The target is a bacterial pyridoxamine 5'-phosphate oxidase N-terminal domain-containing protein.

Target sequence: MNQLISKIIQHEGAATIVTYSGGEPHLTATWNSYIELDKTGQLLIPAGGYHKTESNINSGSKLIMLIASKEVAGKQGMGTGLRLTGSAVFVAEGNVFNKTKNRFNWARAVLVFTVEKIEQLI

Starting nanobody, numbered sequentially along the chain: QVQLQESGGGLVQPGGSLRLSCAASGSISSFAVVGWYRQDPGKGRELVALITSSGSTAYAGSVKGRFTISRDNAKNTVYLEMSSLKPEDTAVYYCNALRLGRRGSSAEFWGQGTQVTVSS

Here is the predicted structure of the unmutated complex.
């Protein structure tokens, strides 16, 4: 599954990010090309905004991410998508942040997403 | 600014069908995500369905298998086909769209809502 995530994010597209406040969803997004899969299997996303998302995470929300590409083979032919569920933190200092800041000078933090569940949708 | 206008709501009997439309004043191809939410009085909003610019979809568990979201970029419209409707599907349905910027930012747009009532 980490290999499938890596294949999908090599193709440009929008990745959807969902968090909850008391059952109320908040949607935001990033570009597939911004997502880095690190050696431990975490997803690293540069954060310029995401203030409501961060507030929801700090209040205990899980994070759901939808990624997809029409250029990666799925269950029924070309095109696949994944629903990723897990926990996340925002990191605003240290090596991970400094590395991200070098690539994205507008980043205020890195959203570090630990994937706990993967569902292949197609 | 982009405006979203919902239509297609109404009164329907249990087991019936409706098609909701969300028409955009601008090109819907510029949105990273378009979705439908619903809200009962006194409750929080529930995500019903969403569709991404790449065509990927997701559904709330309570509607999976009964509802289908689709988009028609030529008509700048997103649809929610609802079948096997139940009284608990009664709600105001809102269209929501996200436009993604290059700095991880997004602009969010909401419609005014359309009422769906499922009653015998």
């Amino acid at each position: 599954m980490n290999q499938l995530i890596s294949k999908i994010i090599q193709h440009e597209g929008a990745a959807t990010i969902v968090t909850y406040s008391g059952g109320e969803p908040h949607l935001t997004a990033t570009w597939n090309s911004y997502i880095e899969l690190d050696k431990t299997g975490q997803l690293l996303i540069p954060a310029g905004g995401y203030h409501k998302t961060e507030s929801n995470i700090n209040s205990g929300s899980k994070l759901i991410m939808l990624i997809a590409s029409k250029e990666v083979a799925g269950k029924q032919g070309m095109g696949t998508g994944l629903r990723l569920t897990g926990s996340a933190v925002f990191v605003a200092e240290g090596n991970v942040f400094n590395k991200t800041k070098n690539r994205f000078n507008w980043a205020r933090a890195v959203l570090v997403f630990t994937v706990e569940k993967i569902e292949q949708l197609i | 600014q982009v405006q979203l206008q919902e239509s297609g709501g109404g009164l329907v009997q249990p087991g019936g069908s409706l098609r909701l439309s969300c028409a955009a004043s601008g090109s819907i191809s510029s949105f990273a995500v378009v979705g439908w939410y619903r809200q009962d009085p006194g409750k929080g909003r529930e995500l019903v369905a969403l569709i991404t610019s790449s065509g990927s979809t997701a559904y709330a568990g309570s509607v999976k298998g009964r509802f289908t979201i689709s988009r028609d970029n030529a008509k700048n419209t997103v649809y929610l086909e609802m079948s096997s409707l139940k009284p608990e599907d009664t709600a105001v349905y809102y269209c929501n769209a996200l436009r993604l910027g290059r700095r991880g930012s997004s602009a969010e747009f909401w419609g005014q809502g359309t009422q769906v009532t499922v009653s015998s």

All structures and effects on binding described here came from computer prediction, not from experiment.

The first design placed Gly104→Phe in the nanobody's CDR3 and was disfavored by the calculation. The glycine had only grazed target residues Ala29, Tyr34, Tyr50 and Trp106. With phenylalanine, the model could not place the nanobody reliably. The loop may have lacked room for a ring, or needed the backbone freedom of glycine. The starting nanobody remained the running best.

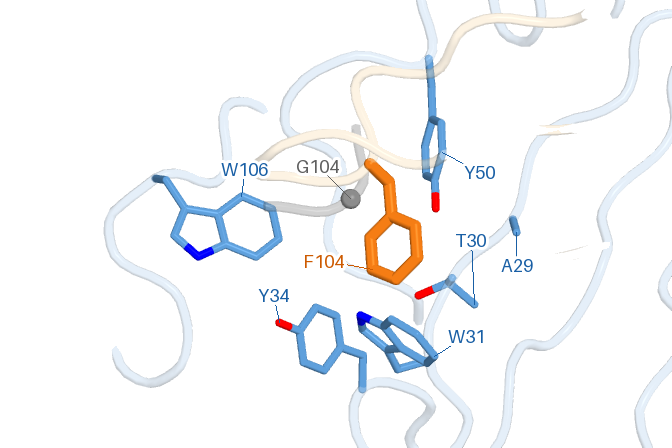
Gly104→Phe near target Ala29, Tyr34, Tyr50 and Trp106, with the old side chain in gray, the new one in orange and target residues in blue. Dashes in these pictures mark polar contacts in a single prediction; a bond that most other predictions lack is treated as absent in the text.

Ser53→Thr, in CDR2, left computed binding essentially unchanged. Serine had made only marginal contact with the target's Ala14, and threonine found no consistent partner. The extra methyl group apparently mattered little at the edge of the interface, and the mutation was not kept.

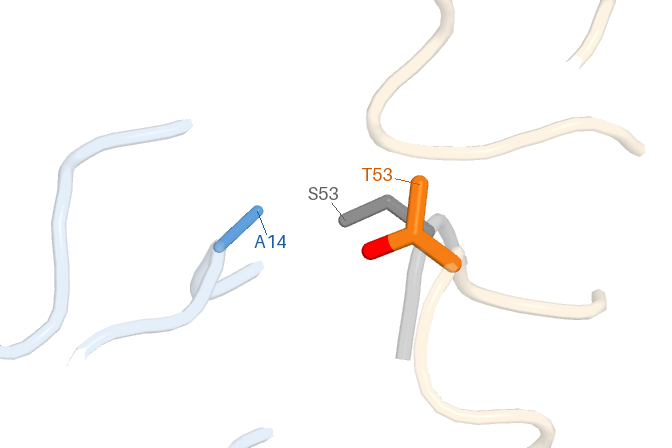
Ser53→Thr beside target Ala14.

Ala58→Leu, also in CDR2, was predicted to strengthen binding greatly. Alanine had scarcely reached target Leu66 and Arg83, whereas leucine lay against Leu66, Ala68, Gly81, Leu121 and Ile122. The longer, branched side chain probably covered a nonpolar patch that a methyl group had left exposed.

Other nanobody residues gained contacts too: Leu47 met target Leu66, Asn96 met Leu27, and Ser56 formed a hydrogen bond to the backbone of Lys70. This design became the running best.

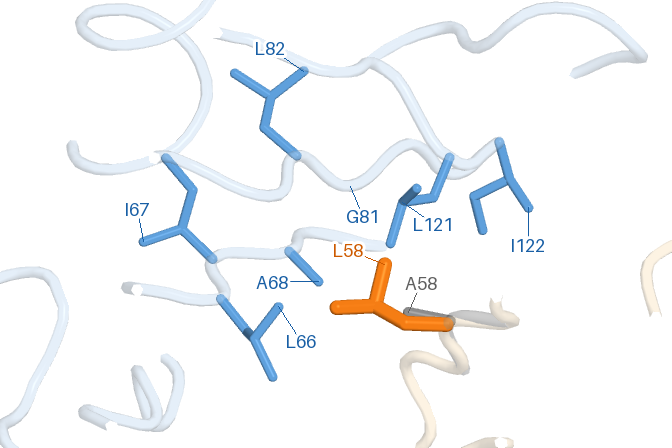
Ala58→Leu among target Leu66, Ala68, Gly81, Leu121 and Ile122, with the old binder laid onto the new pose.

With Gly104→Ser added to the running best, computed binding went down. Glycine had brushed target Gly49 and Trp106, while serine rested against Tyr50 and Trp106 and hydrogen-bonded to the backbone of Pro46. However, the nanobody's Arg102 lost both its salt bridge to target Glu12 and its contact with Trp31. Even a small side chain seemed to disturb the loop, and glycine was retained.

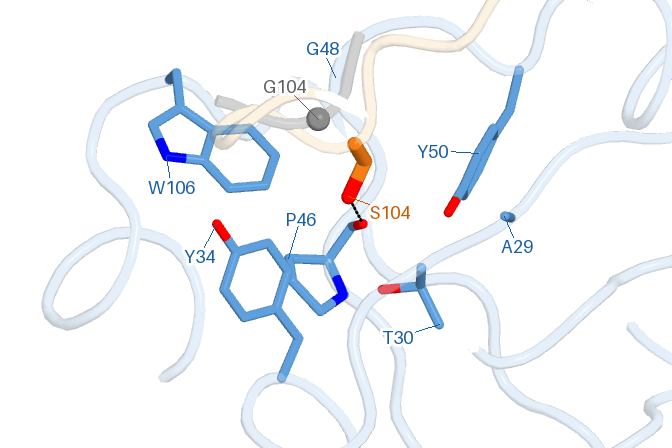
Gly104→Ser near target Pro46, Tyr50 and Trp106.

The predicted effect of Leu100→Ile, in CDR3, was positive. Both isomers sat against target Ala29, Thr30 and Trp31, so the differences lay in their surroundings. Nanobody Ala32 gained contact with target Trp31, Leu98 with Ala29, and Ser106 with Thr28. Meanwhile, nanobody Gly101 lost its backbone hydrogen bond to Trp31, and Arg102 lost its interactions with Glu12 and Trp31.

Isoleucine branches closer to the backbone than leucine and may have seated the loop better, although these mixed changes did not establish a cause. Ile100 joined Leu58 in the running best.

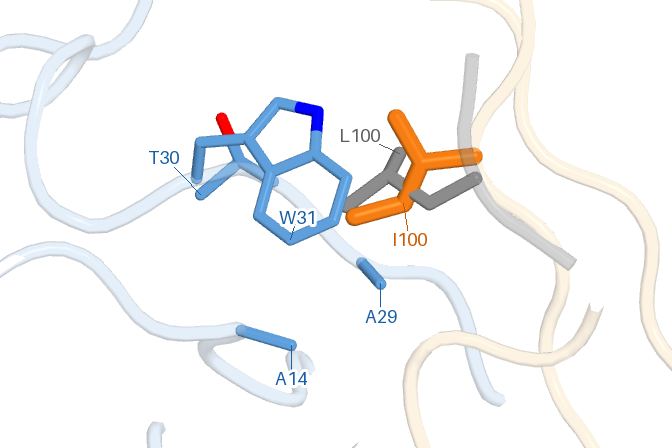
Leu100→Ile against target Ala29, Thr30 and Trp31.

Ser106→Thr made the nanobody less likely to bind, by the model. This CDR3 serine had touched target Thr28 and hydrogen-bonded both to it and to the backbone of Ala29. Threonine touched both residues but kept only the bond to Ala29. Farther away, nanobody Leu58 lost contact with target Ile122, and Asn96 with Leu27. In this setting the added methyl group may not have repaid those losses, and serine stayed.

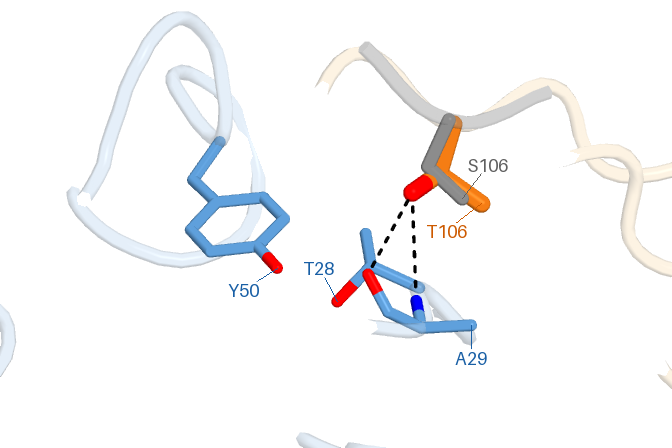
Ser106→Thr beside target Thr28 and Ala29.

The triple mutation Thr57→Asn/Arg103→Tyr/Glu108→Ser had a roughly neutral predicted effect. In CDR2, position 57 remained at the fringe of target Ile122. In CDR3, tyrosine leaned on target Trp106 as arginine had. Glu108 had touched target His26 and Leu27 and hydrogen-bonded to His26 and the Leu27 backbone, but the shorter serine kept only the contact with Leu27. Nanobody Ser106 also packed less closely with target Thr28.

The glutamate's bonds were either dispensable or offset by the other mutations. None of the three was carried forward.

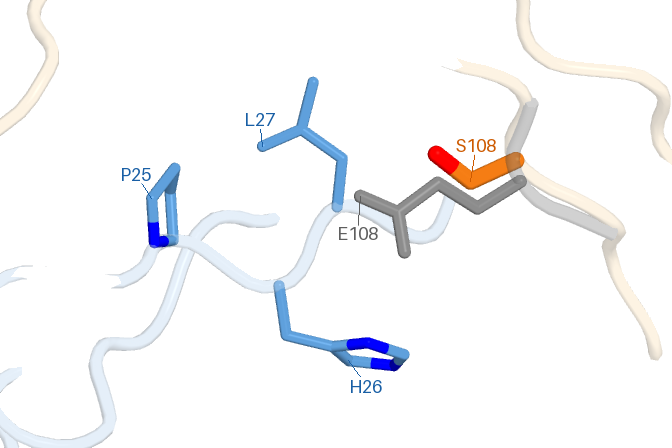
Glu108→Ser near target His26 and Leu27.

Gly104→Ser, now tested alongside Ile100, was predicted to weaken binding. Serine again turned glycine's glancing contacts with target Tyr50 and Trp106 into closer ones. Yet nanobody Leu98 lost contact with target Ala29, and Ser106 lost its hydrogen bond to that residue's backbone. The recurring pattern suggested that a side chain at position 104 compromised the fit elsewhere in CDR3. The running best was unchanged.

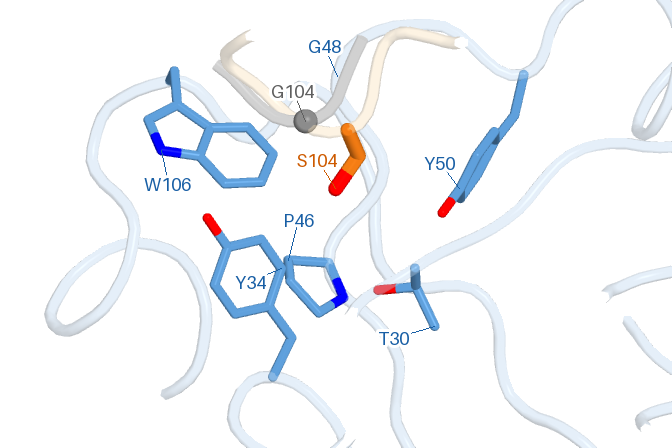
Gly104→Ser near target Pro46, Gly48, Tyr50 and Trp106.

Computed binding fell sharply with Ser54→Gln/Tyr59→Asn/Asn96→Tyr. In CDR2, Ser54 had skimmed target Glu12, Gly13 and Lys70, whereas glutamine reached Ala68 and hydrogen-bonded to the backbone of Ala14. Position 59 lost its faint contact with target Leu121. In CDR3, tyrosine at 96 hardly met target Leu27, against which asparagine had rested.

The whole nanobody shifted. Its Val33, Leu47 and Leu50 found new partners, but Ala32 left target Trp31, Tyr37 left Leu27, and Arg45 lost its backbone hydrogen bond to Tyr20. No single mutation could be blamed, and all were discarded.

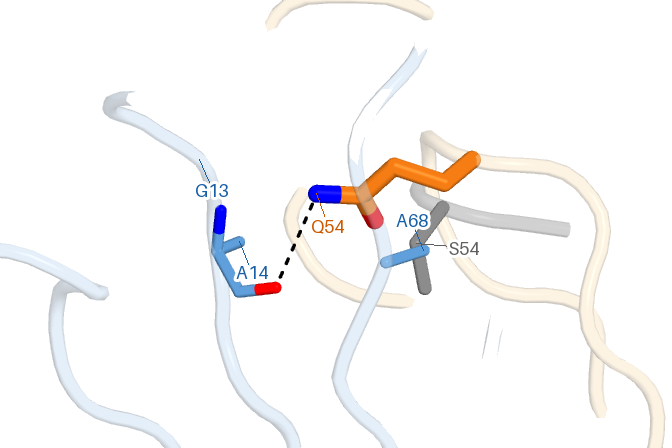
Ser54→Gln near target Gly13, Ala14 and Ala68, with the old binder laid onto the new pose.

Leu50→Ser/Tyr59→Ile/Asn96→Trp was strongly disfavored by the calculation. Serine gave up the nonpolar contact that CDR2's Leu50 had made with target Leu66 and only grazed Leu27. Isoleucine at 59 had no lasting partner, while tryptophan at 96 stayed against target Leu27.

The pose moved again, with some new contacts, but framework Tyr37 parted from target Leu27, and Arg45 from Tyr20 and Pro25. Both shifted designs carried a large ring at position 96, which may have crowded this region, though that mutation was never isolated. The running best stood.

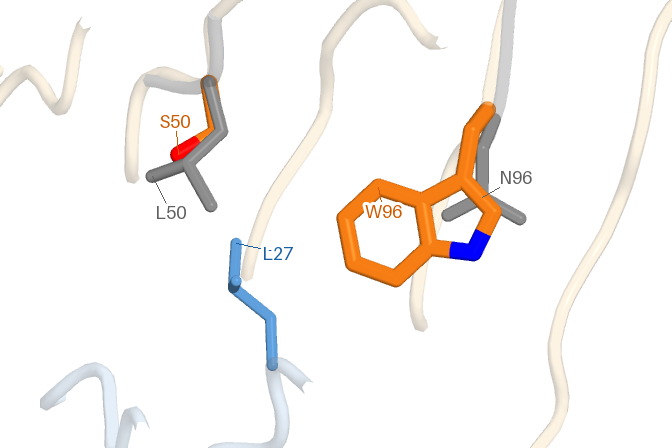
Leu50→Ser/Asn96→Trp around target Leu27, with the old binder laid onto the new pose.

The CDR3 combination Asn96→Gln/Leu98→His/Ser106→Trp was far less likely to bind, by the model. Asn96 had adjoined target Leu27, Leu98 had spanned Thr16, Leu27, Thr28 and Ala29, and Ser106 had hydrogen-bonded to Thr28 and Ala29. No trustworthy complex emerged after the mutations, so new contacts could not be assigned. Making the leucine polar while replacing a small hydroxyl side chain with a bulky ring plausibly spoiled a close fit. The design was dropped.

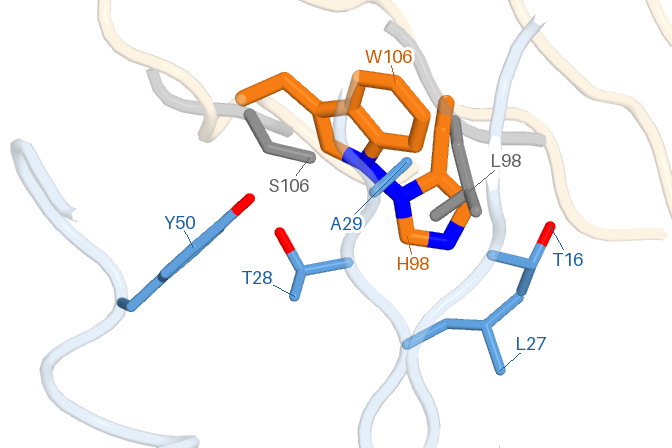
Leu98→His/Ser106→Trp near target Thr16, Leu27, Thr28 and Ala29.

Ser54→Asp/Arg103→Asp/Ser106→Thr was favored by the calculation. Where Ser54 had made only light contacts, Asp54 used its backbone to hydrogen-bond to target Lys70. Asp103 merely brushed target Gly48 and Trp106, giving up arginine's closer contact with the tryptophan. Thr106 stayed against target Thr28 without the hydrogen bond to it, and kept the bond to the Ala29 backbone. Nanobody Thr52 gained contact with target Ala14, while Leu58 lost Ala68.

Since Ser106→Thr alone had been disfavored, the gain presumably came from one or both aspartates, or from the combination. A negative charge near target Lys70 may have helped, although no salt bridge appeared. All three mutations entered the running best.

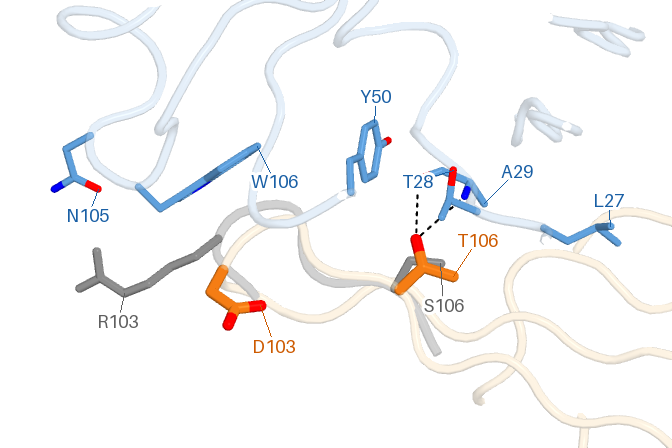
Arg103→Asp/Ser106→Thr near target Thr28, Ala29 and Trp106.

The reversion Leu58→Ala had a large negative predicted effect. Leucine had covered target Leu66, Gly81, Leu121 and Ile122, but alanine retained only a trace of contact with Leu121. Framework Lys64 also lost touch with target Ile122. This mirrored the earlier gain and supported the idea that the patch needed filling, so leucine was kept.

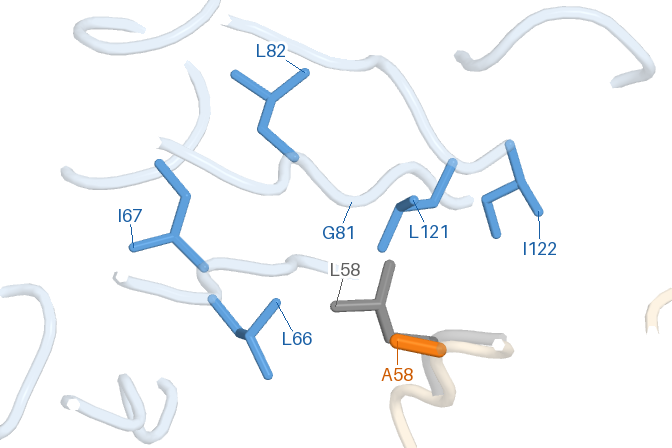
Leu58→Ala facing target Leu66, Gly81, Leu121 and Ile122.

Leu58→Pro also lowered computed binding, though less severely. The proline ring met target Ala68 and Leu121 but gave up Leu66, Gly81 and Ile122. Nanobody Asp54 gained contact with target Gly13 while losing its bond to Lys70, and Thr52 left Ala14. Proline probably covered too little of the patch, and its rigid backbone may have altered CDR2. The mutation was not adopted.

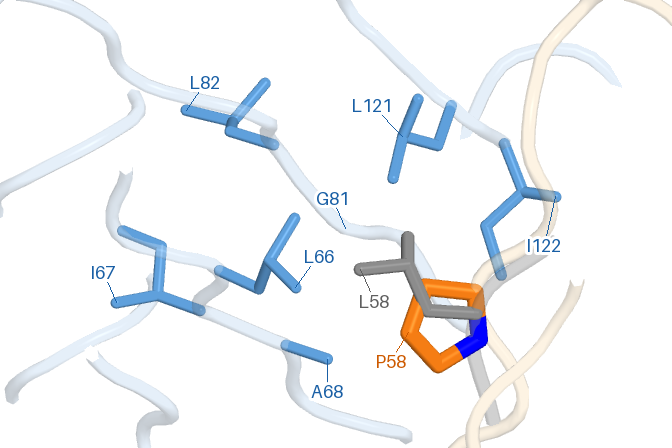
Leu58→Pro among target Leu66, Ala68, Gly81, Leu121 and Ile122.

Ser56→Glu, in CDR2, was predicted to weaken binding substantially. Serine had nestled against target Ala68 and Ser69 while hydrogen-bonding to the backbone of Lys70. Glutamate touched all three residues but lacked that bond. Nanobody Leu58 regained target Ala68, and Leu98 lost Thr16. Despite the nearby lysine, the site appeared to suit a short hydroxyl side chain better than a long, charged one, and serine remained.

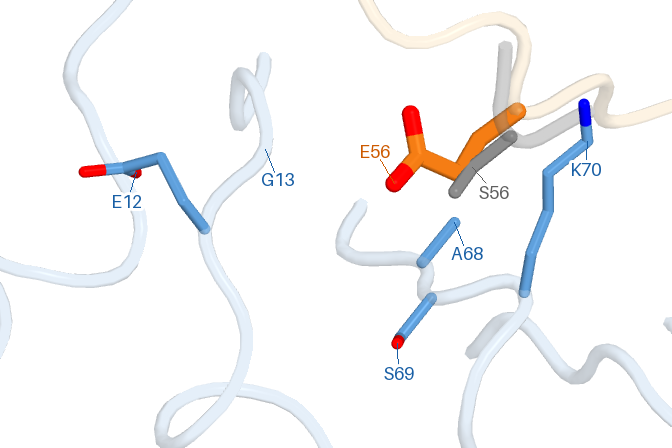
Ser56→Glu beside target Ala68, Ser69 and Lys70.

With Asp54→Gly/Ile100→Leu/Asp103→Ser, computed binding went down steeply. Gly54 lost the hydrogen bond to target Lys70, and in the same loop Thr52 withdrew from target Ala14, and Ser56 from Ala68 and Ser69. Leu100 kept isoleucine's three partners, and Ser103 moved closer to target Trp106. CDR3 even gained a contact with target Thr28 and backbone hydrogen bonds to Trp31 and Tyr34.

A more flexible CDR2 may have outweighed those gains, but the design also undid the favored Leu100→Ile mutation, so the causes could not be separated. The running best was retained.

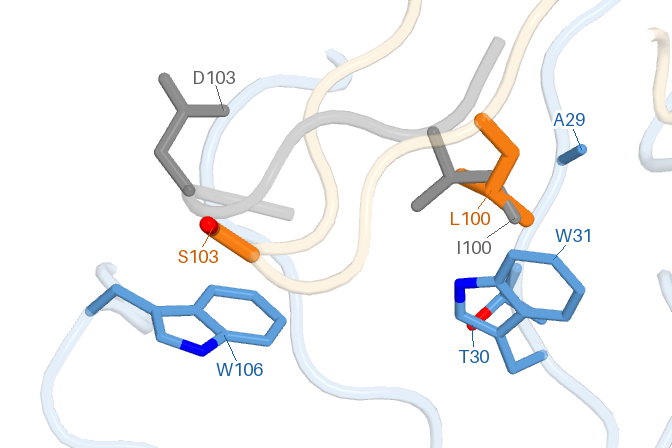
Ile100→Leu/Asp103→Ser near target Ala29, Thr30, Trp31 and Trp106.

The model disfavored Leu58→Gln. Glutamine reached target Leu66, Ala68 and Gly81 and hydrogen-bonded to the backbone of Ile67, but lost Leu121 and Ile122. Nanobody Lys64 traded its contact with target Ile122 for a bond to the Leu121 backbone, Asp54 lost its bond to Lys70, and Ser56 left Ser69. A polar amide of similar size seemed an incomplete substitute for leucine on this nonpolar surface, and it was not kept.

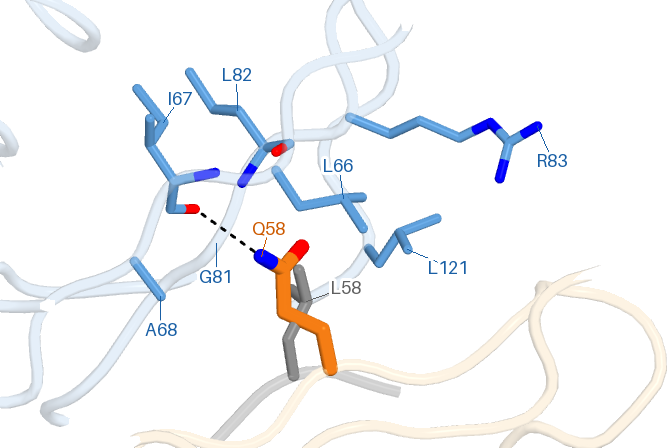
Leu58→Gln among target Leu66, Ile67, Ala68, Gly81 and Leu121.

The best design overall carried Ser54→Asp/Ala58→Leu/Leu100→Ile/Arg103→Asp/Ser106→Thr. It had a confidently modelled interface and was predicted to bind far more strongly than the starting nanobody.

Final sequence: QVQLQESGGGLVQPGGSLRLSCAASGSISSFAVVGWYRQDPGKGRELVALITSDGSTLYAGSVKGRFTISRDNAKNTVYLEMSSLKPEDTAVYYCNALRIGRDGSTAEFWGQGTQVTVSS

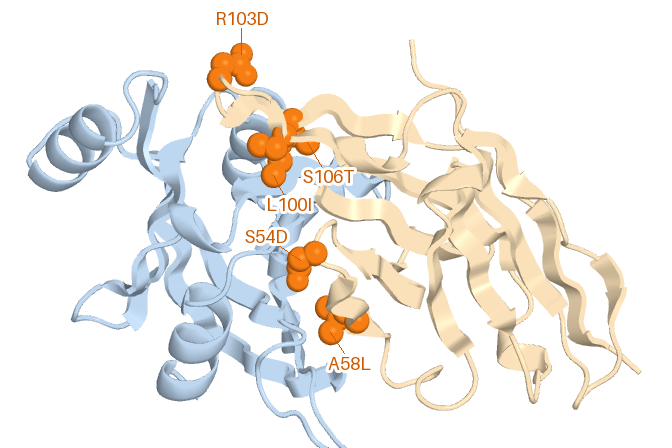
The final complex, with the target in pale blue, the nanobody in pale orange and side chains that differ from the start as orange spheres.

The predictions favored a binder that covered two largely nonpolar areas of the target. The patch of Leu66, Gly81, Leu121 and Ile122 was best served by leucine at nanobody position 58, with Leu47 and Leu50 also meeting Leu66. The target stretch from Pro25 to Trp31 was covered by Leu98 and Ile100 of CDR3, supported by Ala32 and framework Tyr37, Arg45 and Trp110.

Around these areas, the model preferred short polar side chains or none: Ser56 bonding to the target's Lys70 backbone, serine or threonine at 106 bonding to the Ala29 backbone, and glycine at 104. Asp54 and Asp103 were favored only as part of a combination with Thr106.

The calculations argued against alanine, proline or glutamine at 58, glutamate at 56, and serine or phenylalanine at 104. With less certainty, they also argued against enlarging Asn96, making Leu50 or Leu98 polar, or placing tryptophan at 106. New local contacts often failed to improve predicted binding when established ones were lost elsewhere.